# Minibinder design against a bacterial nucleotidyltransferase substrate-binding protein

The target was a bacterial nucleotidyltransferase substrate-binding protein, possibly a single domain of it.

Target sequence: MRKSEVVLKIQAFERALERLKEAVERAVDDLDKDGVIQRFEFTVELLWKTLKAVLEYHGVECYSPRNCIKEAFKANLIDDDEIIFDMLEDRNLSSHVYSKEMSEKIFERIKNVYLEYLERLDLRARL

Starting binder, the first template: DLSLRQEFELLIAILRSEIEKSPSKRERLQAYIDQLEFILAAAAAAGGGVDDEKSANYEQYEDAYLRIFNQADDVILSNQ

All structures here were computed, and every verdict on binding is a prediction from a modeled interface, not a measurement.

## Round 1: Glu7→Arg

Glu7→Arg, in the binder's helix 1, made a much poorer predicted binder, with no reliable placement on the target. Glu7 had rested against target Leu8, hydrogen-bonded to Gln11 and formed a salt bridge with Arg15. Reversing its charge probably turned that last attraction into repulsion.

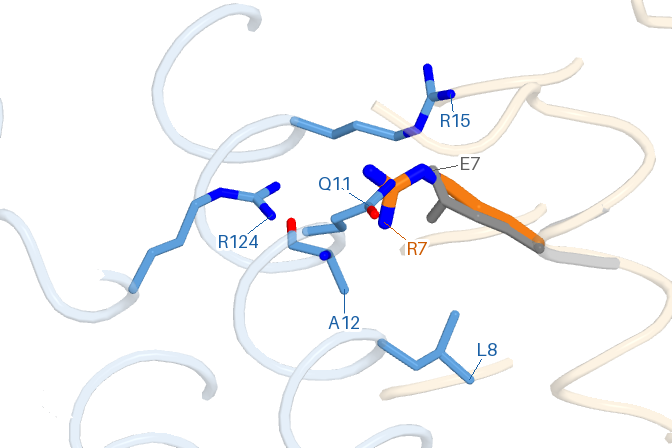
Glu7→Arg laid onto the template's pose near target Leu8, Gln11 and Arg15, with the old side chain gray, the new one orange and target residues blue. Here and below, any dashes link polar atoms that lie close in one sampled model; the text goes by what most predictions agree on, which may be fewer bonds.

## Round 2: Glu59→Gln and Asp73→Trp

Together, Glu59→Gln and Asp73→Trp were predicted to be strongly deleterious, and the binder could not be docked with confidence. Both mutations removed acids from helix 3: Glu59 had paired with target Arg19 and Arg26, and Asp73 with target Lys9. Either lost charge, or the bulk of tryptophan, could have been responsible.

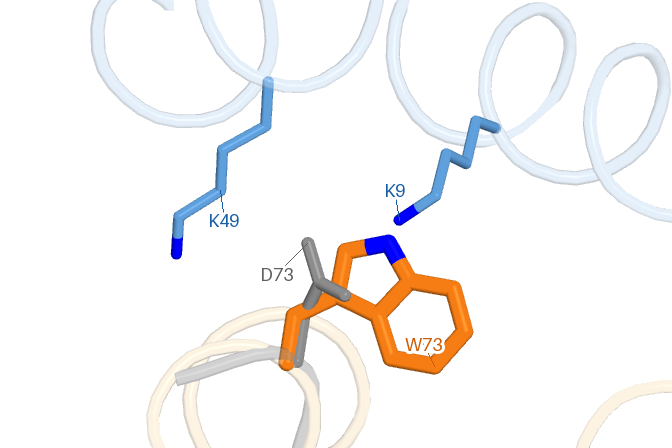
Asp73→Trp laid onto the template's pose, beside target Lys9 and Lys49.

## Round 3: Leu10→Trp

With Leu10→Trp, the design became a far poorer predicted binder and its position on the target was uncertain. Leu10, in helix 1, had made a hydrophobic contact with target Leu8. The large, rigid indole may not have fitted where the leucine did.

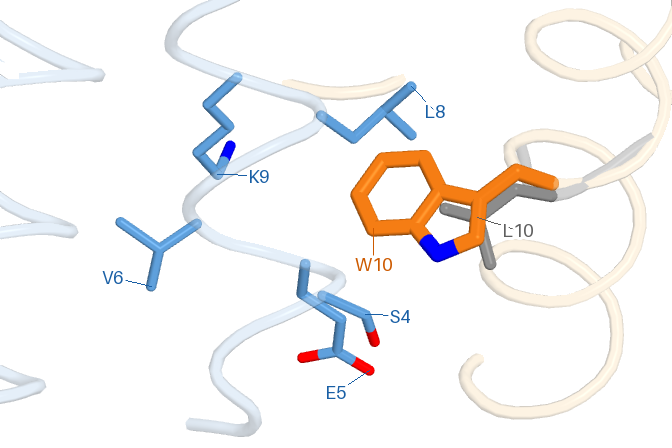
Leu10→Trp laid onto the template's pose, near target Ser4, Glu5, Leu8 and Lys9.

## Round 4: Glu59→Asp and Leu66→Lys

Glu59→Asp with Leu66→Lys was predicted to be highly deleterious, leaving no trustworthy complex. Leu66, in helix 3, had nestled among target Ala12, Arg15, Ala16 and Phe42, where lysine would bring a positive charge into a largely nonpolar site beside an arginine. That seemed the likelier problem, although the shorter Asp59 might also have struggled to reach target Arg19 and Arg26.

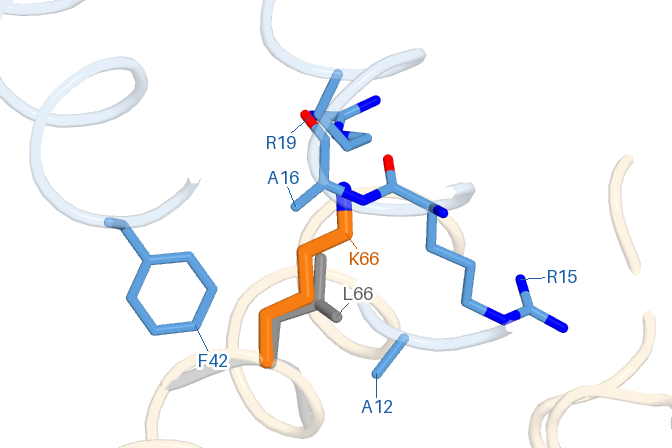
Leu66→Lys laid onto the template's pose, among target Ala12, Arg15, Ala16 and Phe42.

## Round 5: Phe8→Ile

Phe8→Ile produced a better predicted binder, which became the template. Neither side chain at this helix 1 position made lasting contact with the target, but binder Tyr65 newly leaned against target Arg15. The effect was presumably indirect, perhaps through a shift in how the binder's helices sat together.

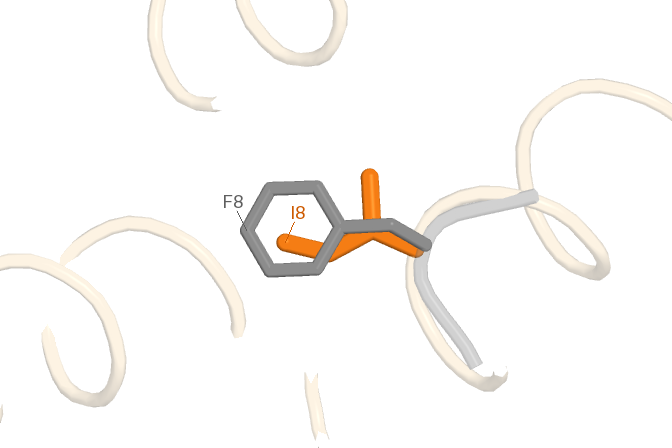
Phe8→Ile, with no target residue near enough to be drawn.

## Round 6: Asp73→Gly

Asp73→Gly was predicted to be severely deleterious, and no dependable binding mode emerged. Asp73 had formed a salt bridge with target Lys9 and lain against Lys49. Glycine offered neither contact and tends to loosen helices. Losing this acid may also have contributed in round 2.

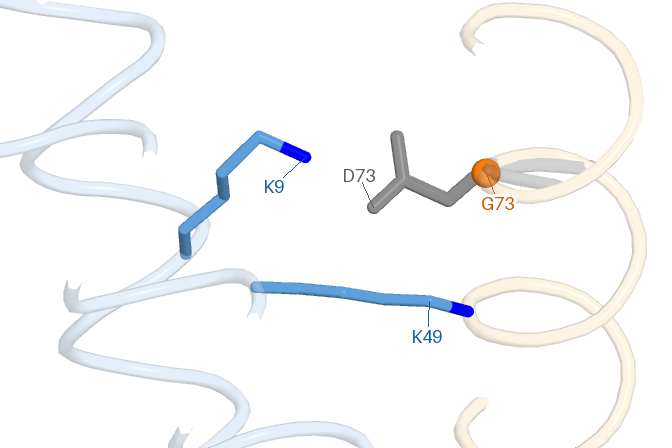
Asp73→Gly laid onto the template's pose, near target Lys9 and Lys49.

## Round 7: Leu2→His and Asn70→Glu

Combining Leu2→His and Asn70→Glu gave a poorer predicted binder. In the N-terminal loop, His2 still touched and hydrogen-bonded to target Gln11. In helix 3, Asn70 had contacted target Glu45 and Leu46 and hydrogen-bonded to Lys49. Glu70 met Phe42 and formed a salt bridge with Lys49, but brought its negative charge close to Glu45.

That repulsion may have outweighed the new bridge, though His2 could not be excluded. The bonds from binder Asp1 to target Arg124 and from binder Glu7 to target Gln11 also disappeared.

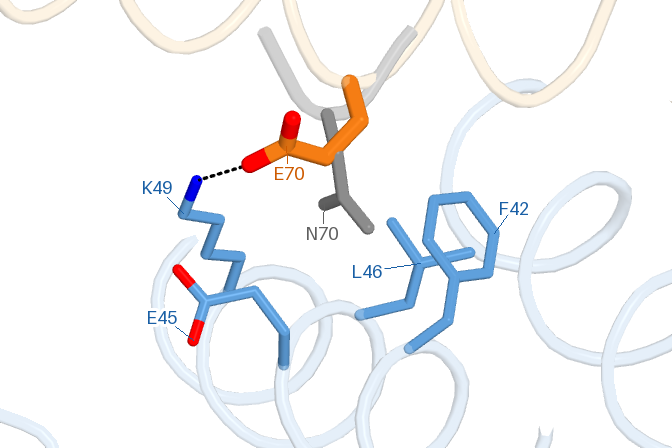
Asn70→Glu among target Phe42, Glu45, Leu46 and Lys49.

## Round 8: Asp1→Asn and Leu11→Ile

The pair Asp1→Asn and Leu11→Ile was predicted to be deleterious. At the binder's N-terminus, the salt bridge to target Arg124 gave way to a hydrogen bond. In helix 1, Ile11 made fuller contact with target Leu8, which Leu11 had only grazed. These contacts did not clearly account for the decline.

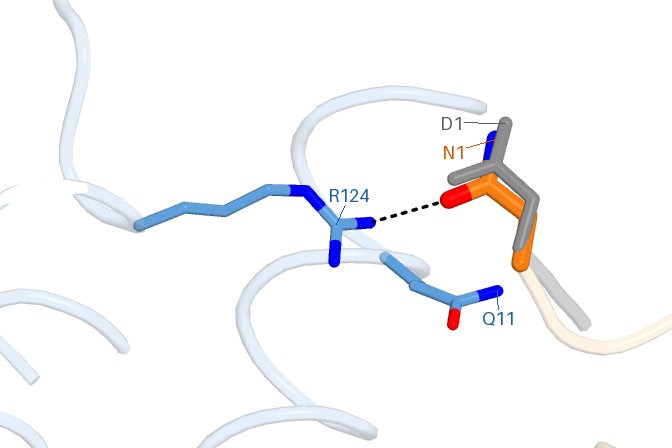
Asp1→Asn near target Gln11 and Arg124.

## Round 9: Phe69→Tyr and Asp74→Ala

A much poorer predicted binder resulted from Phe69→Tyr and Asp74→Ala, both in helix 3. Tyr69 kept the ring's contacts with target Leu8, Lys9, Ala12 and Leu46 and added a hydrogen bond to Lys9. Ala74 escaped the like charge of target Glu45 but gave up the salt bridge to Lys49, and binder Asp63 lost its bridge to target Arg39. The missing charge pairs, or a hydroxyl in a mostly nonpolar site, could explain the drop.

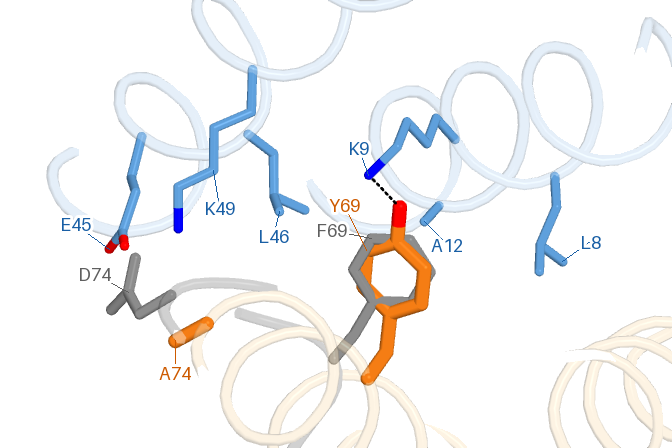
Phe69→Tyr and Asp74→Ala with target Leu8, Lys9, Ala12, Glu45, Leu46 and Lys49.

## Round 10: Asp1→Gln and Ile14→Glu

Asp1→Gln plus Ile14→Glu yielded a poorer predicted binder. Gln1 lost the bridge to target Arg124 and only brushed Gln11. Ile14, in helix 1, had rested against target Glu5, and Glu14 kept that contact while setting acid against acid, a plausible source of the penalty. Meanwhile, target Arg39 switched partners from binder Asp63 to Glu59.

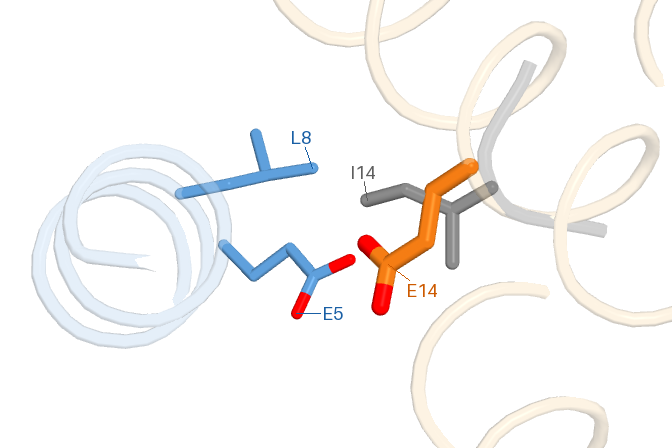
Ile14→Glu beside target Glu5 and Leu8.

## Round 11: Asp1→Asn

On its own, Asp1→Asn was predicted to be neutral, and the template was kept. Asn1 only skimmed target Gln11 and Arg124, so the terminal salt bridge appeared dispensable. This pointed to Leu11→Ile as the likelier cause in round 8, perhaps because β-branched isoleucine suits a helix less well than leucine.

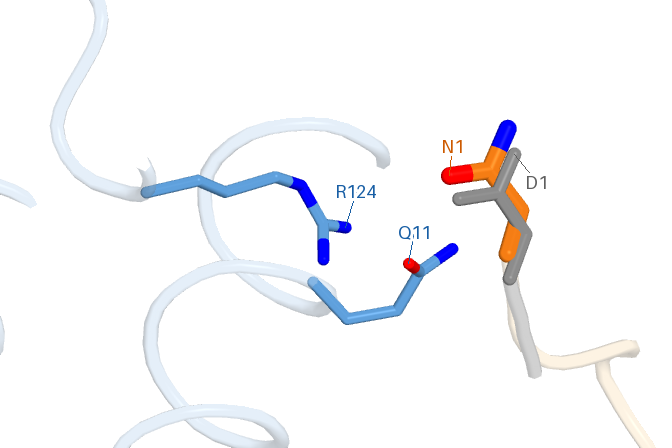
Asp1→Asn with target Gln11 and Arg124.

## Round 12: Glu59→Trp and Leu66→Tyr

Introducing Glu59→Trp and Leu66→Tyr made a far poorer predicted binder that could not be placed reliably. Trp59 could not replace the salt bridges to target Arg19 and Arg26, and Tyr66 may have been too large and polar for the site between target Ala12, Ala16 and Phe42. As in round 4, the two effects could not be separated.

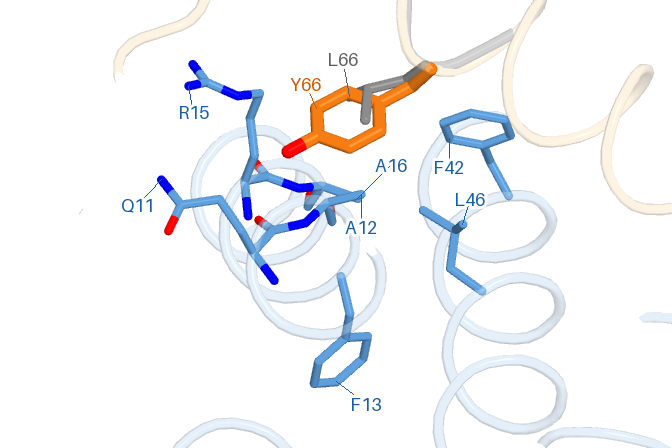
Leu66→Tyr laid onto the template's pose, near target Ala12, Arg15, Ala16 and Phe42.

## Round 13: Leu4→Tyr and Glu62→Met

Leu4→Tyr and Glu62→Met were predicted to be neutral as a pair and were not carried forward. Tyr4, in helix 1, had less contact with target Arg15 than leucine had. Met62, in helix 3, still lay along target Arg15 and Arg19 but lacked glutamate's salt bridges to them. Nonpolar contact with the arginine side chains may have sufficed, possibly helped by new contacts from binder Leu2 to target Leu8 and from binder Leu10 to target Ser4.

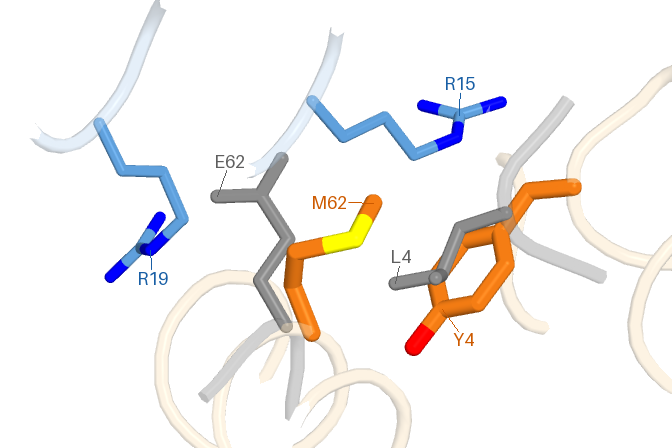
Glu62→Met and Leu4→Tyr with target Arg15 and Arg19.

## Round 14: Ile14→Ala and Tyr65→Phe

The double mutation Ile14→Ala and Tyr65→Phe was predicted to be strongly deleterious. Ala14 no longer reached target Glu5, and Phe65, in helix 3, scarcely met target Arg15, against which tyrosine had rested. Binder Glu7 also lost its hydrogen bond to target Gln11, and binder Asp63 its bridge to target Arg39. Trimming both side chains may have loosened the whole fit.

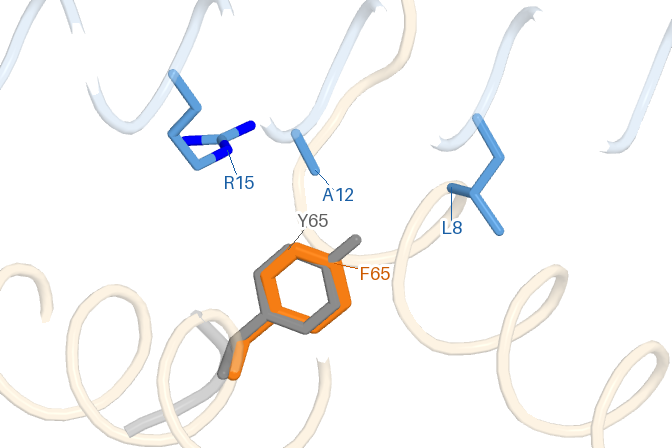
Tyr65→Phe near target Leu8, Ala12 and Arg15.

## Round 15: Leu2→Met and Asn70→Lys

Leu2→Met with Asn70→Lys gave a better predicted binder, and both entered the template. Met2 kept the backbone hydrogen bond to target Gln11 and extended its contacts to Val7 and Leu8. Lys70 gave up asparagine's hydrogen bonds to target Lys49, but lay against Phe42 and formed a salt bridge with Glu45.

Set beside round 7, this suggested that pairing with target Glu45 was worth more than pairing with Lys49, even with Lys49's like charge nearby. Both rounds also changed binder position 2, so the credit remained shared.

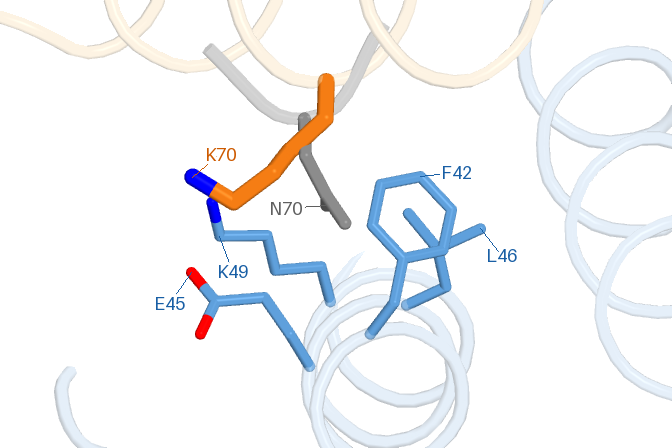
Asn70→Lys among target Phe42, Glu45, Leu46 and Lys49.

## Round 16: Leu10→Arg

Leu10→Arg was predicted to be deleterious. Leu10 had sat against target Ser4 and Leu8, whereas arginine made only glancing contact with them, and binder Met2 lost touch with target Val7. Together with round 3, this suggested a preference for a medium-sized aliphatic side chain here.

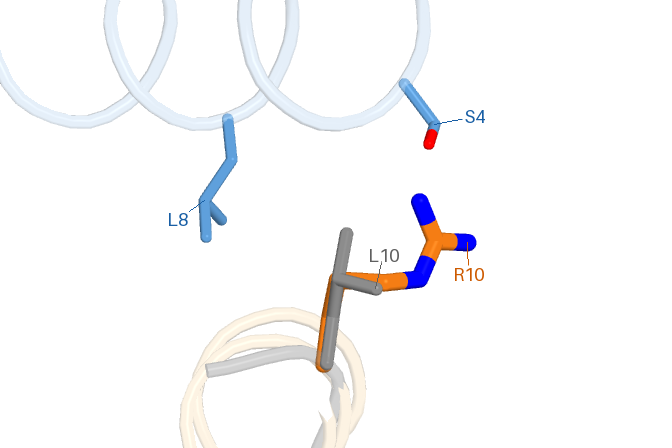
Leu10→Arg beside target Ser4 and Leu8.

## Round 17: Asp1→Ser and Glu62→Ile

Asp1→Ser and Glu62→Ile were jointly predicted to be beneficial, and the variant became the template. Ser1 gave up the bridge to target Arg124. Ile62 lost the bridges to target Arg15 and Arg19, keeping only a nonpolar contact with Arg19, and binder Tyr58 no longer hydrogen-bonded to Arg15.

These losses did not explain the gain, and neither mutation was tested alone. The result did agree with rounds 11 and 13, where these two acids had seemed replaceable.

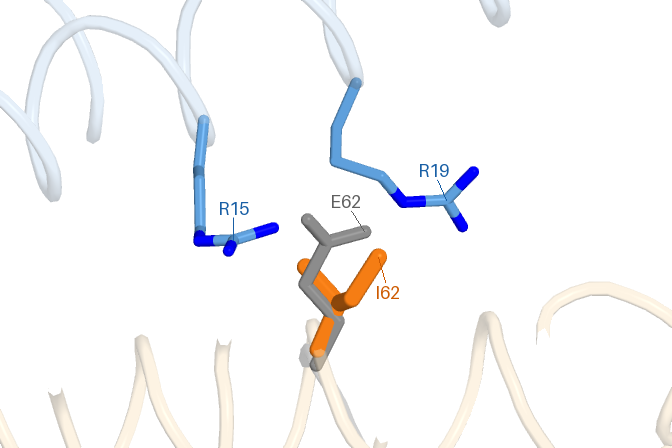
Glu62→Ile with target Arg15 and Arg19.

## Round 18: Asn57→Asp and Glu59→Pro

Asn57→Asp with Glu59→Pro, both in helix 3, was predicted to be neutral, so the template stayed. Position 57 had no lasting target contact either way. Pro59 lost the bridges to target Arg19 and Arg26 and only grazed Arg19, but also removed a like charge near target Glu22. Glu59 thus appeared dispensable in this template, which cast suspicion on the accompanying mutations at binder positions 66 and 73 in rounds 2, 4 and 12.

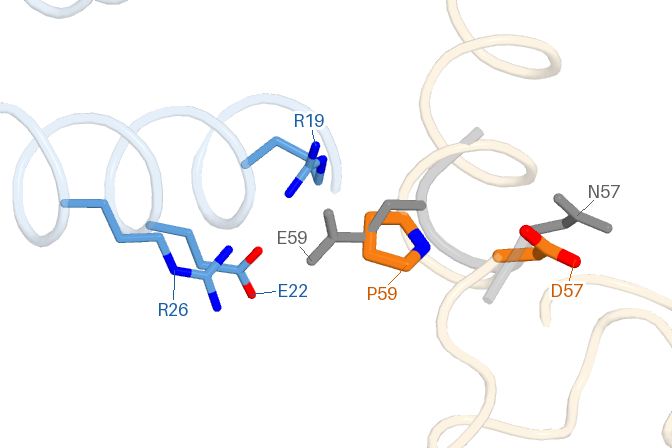
Glu59→Pro and Asn57→Asp with target Arg19, Glu22 and Arg26.

## The final design and what the predictions favored

The best design came from round 17 and carried Asp1→Ser, Leu2→Met, Phe8→Ile, Glu62→Ile and Asn70→Lys. It was a far better predicted binder than the starting design, with a confidently modeled interface.

Final sequence: SMSLRQEIELLIAILRSEIEKSPSKRERLQAYIDQLEFILAAAAAAGGGVDDEKSANYEQYIDAYLRIFKQADDVILSNQ

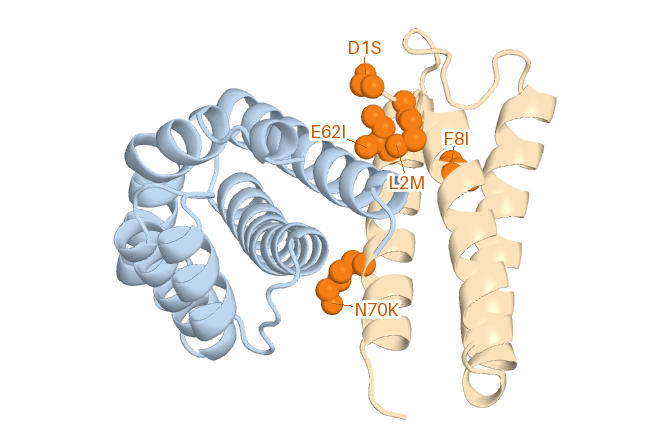
The final complex, with the target pale blue, the binder pale orange and side chains that differ from the start as orange spheres.

The predictions favored a nonpolar center, with binder Leu10 and Leu11 against target Leu8, Leu66 among target Ala12, Ala16 and Phe42, and Phe69 over target Leu8, Lys9 and Ala12. Binder Met2 and Ile14 extended this surface, and Ile8 helped without direct contact. Apart from positions 8 and 10, the evidence came from paired mutations or from contacts alone.

Around that center, they favored particular charges. The clearest cases were binder Glu7, facing target Arg15, and binder Asp73, facing target Lys9. Binder Asp63 with target Arg19 and Arg39, binder Asp74 with target Lys49, and binder Lys70 with target Glu45 were less directly supported. The acids at binder positions 1, 59 and 62 appeared replaceable, so a salt bridge alone did not mark a position as important.

The changes to avoid, by these predictions, were arginine at binder position 7, tryptophan or arginine at 10, and glycine at 73. Paired mutations also argued, less firmly, against isoleucine at 11, lysine or tyrosine at 66, acids at 14 or 70, trimming 14 and 65 together, and combining tyrosine at 69 with alanine at 74.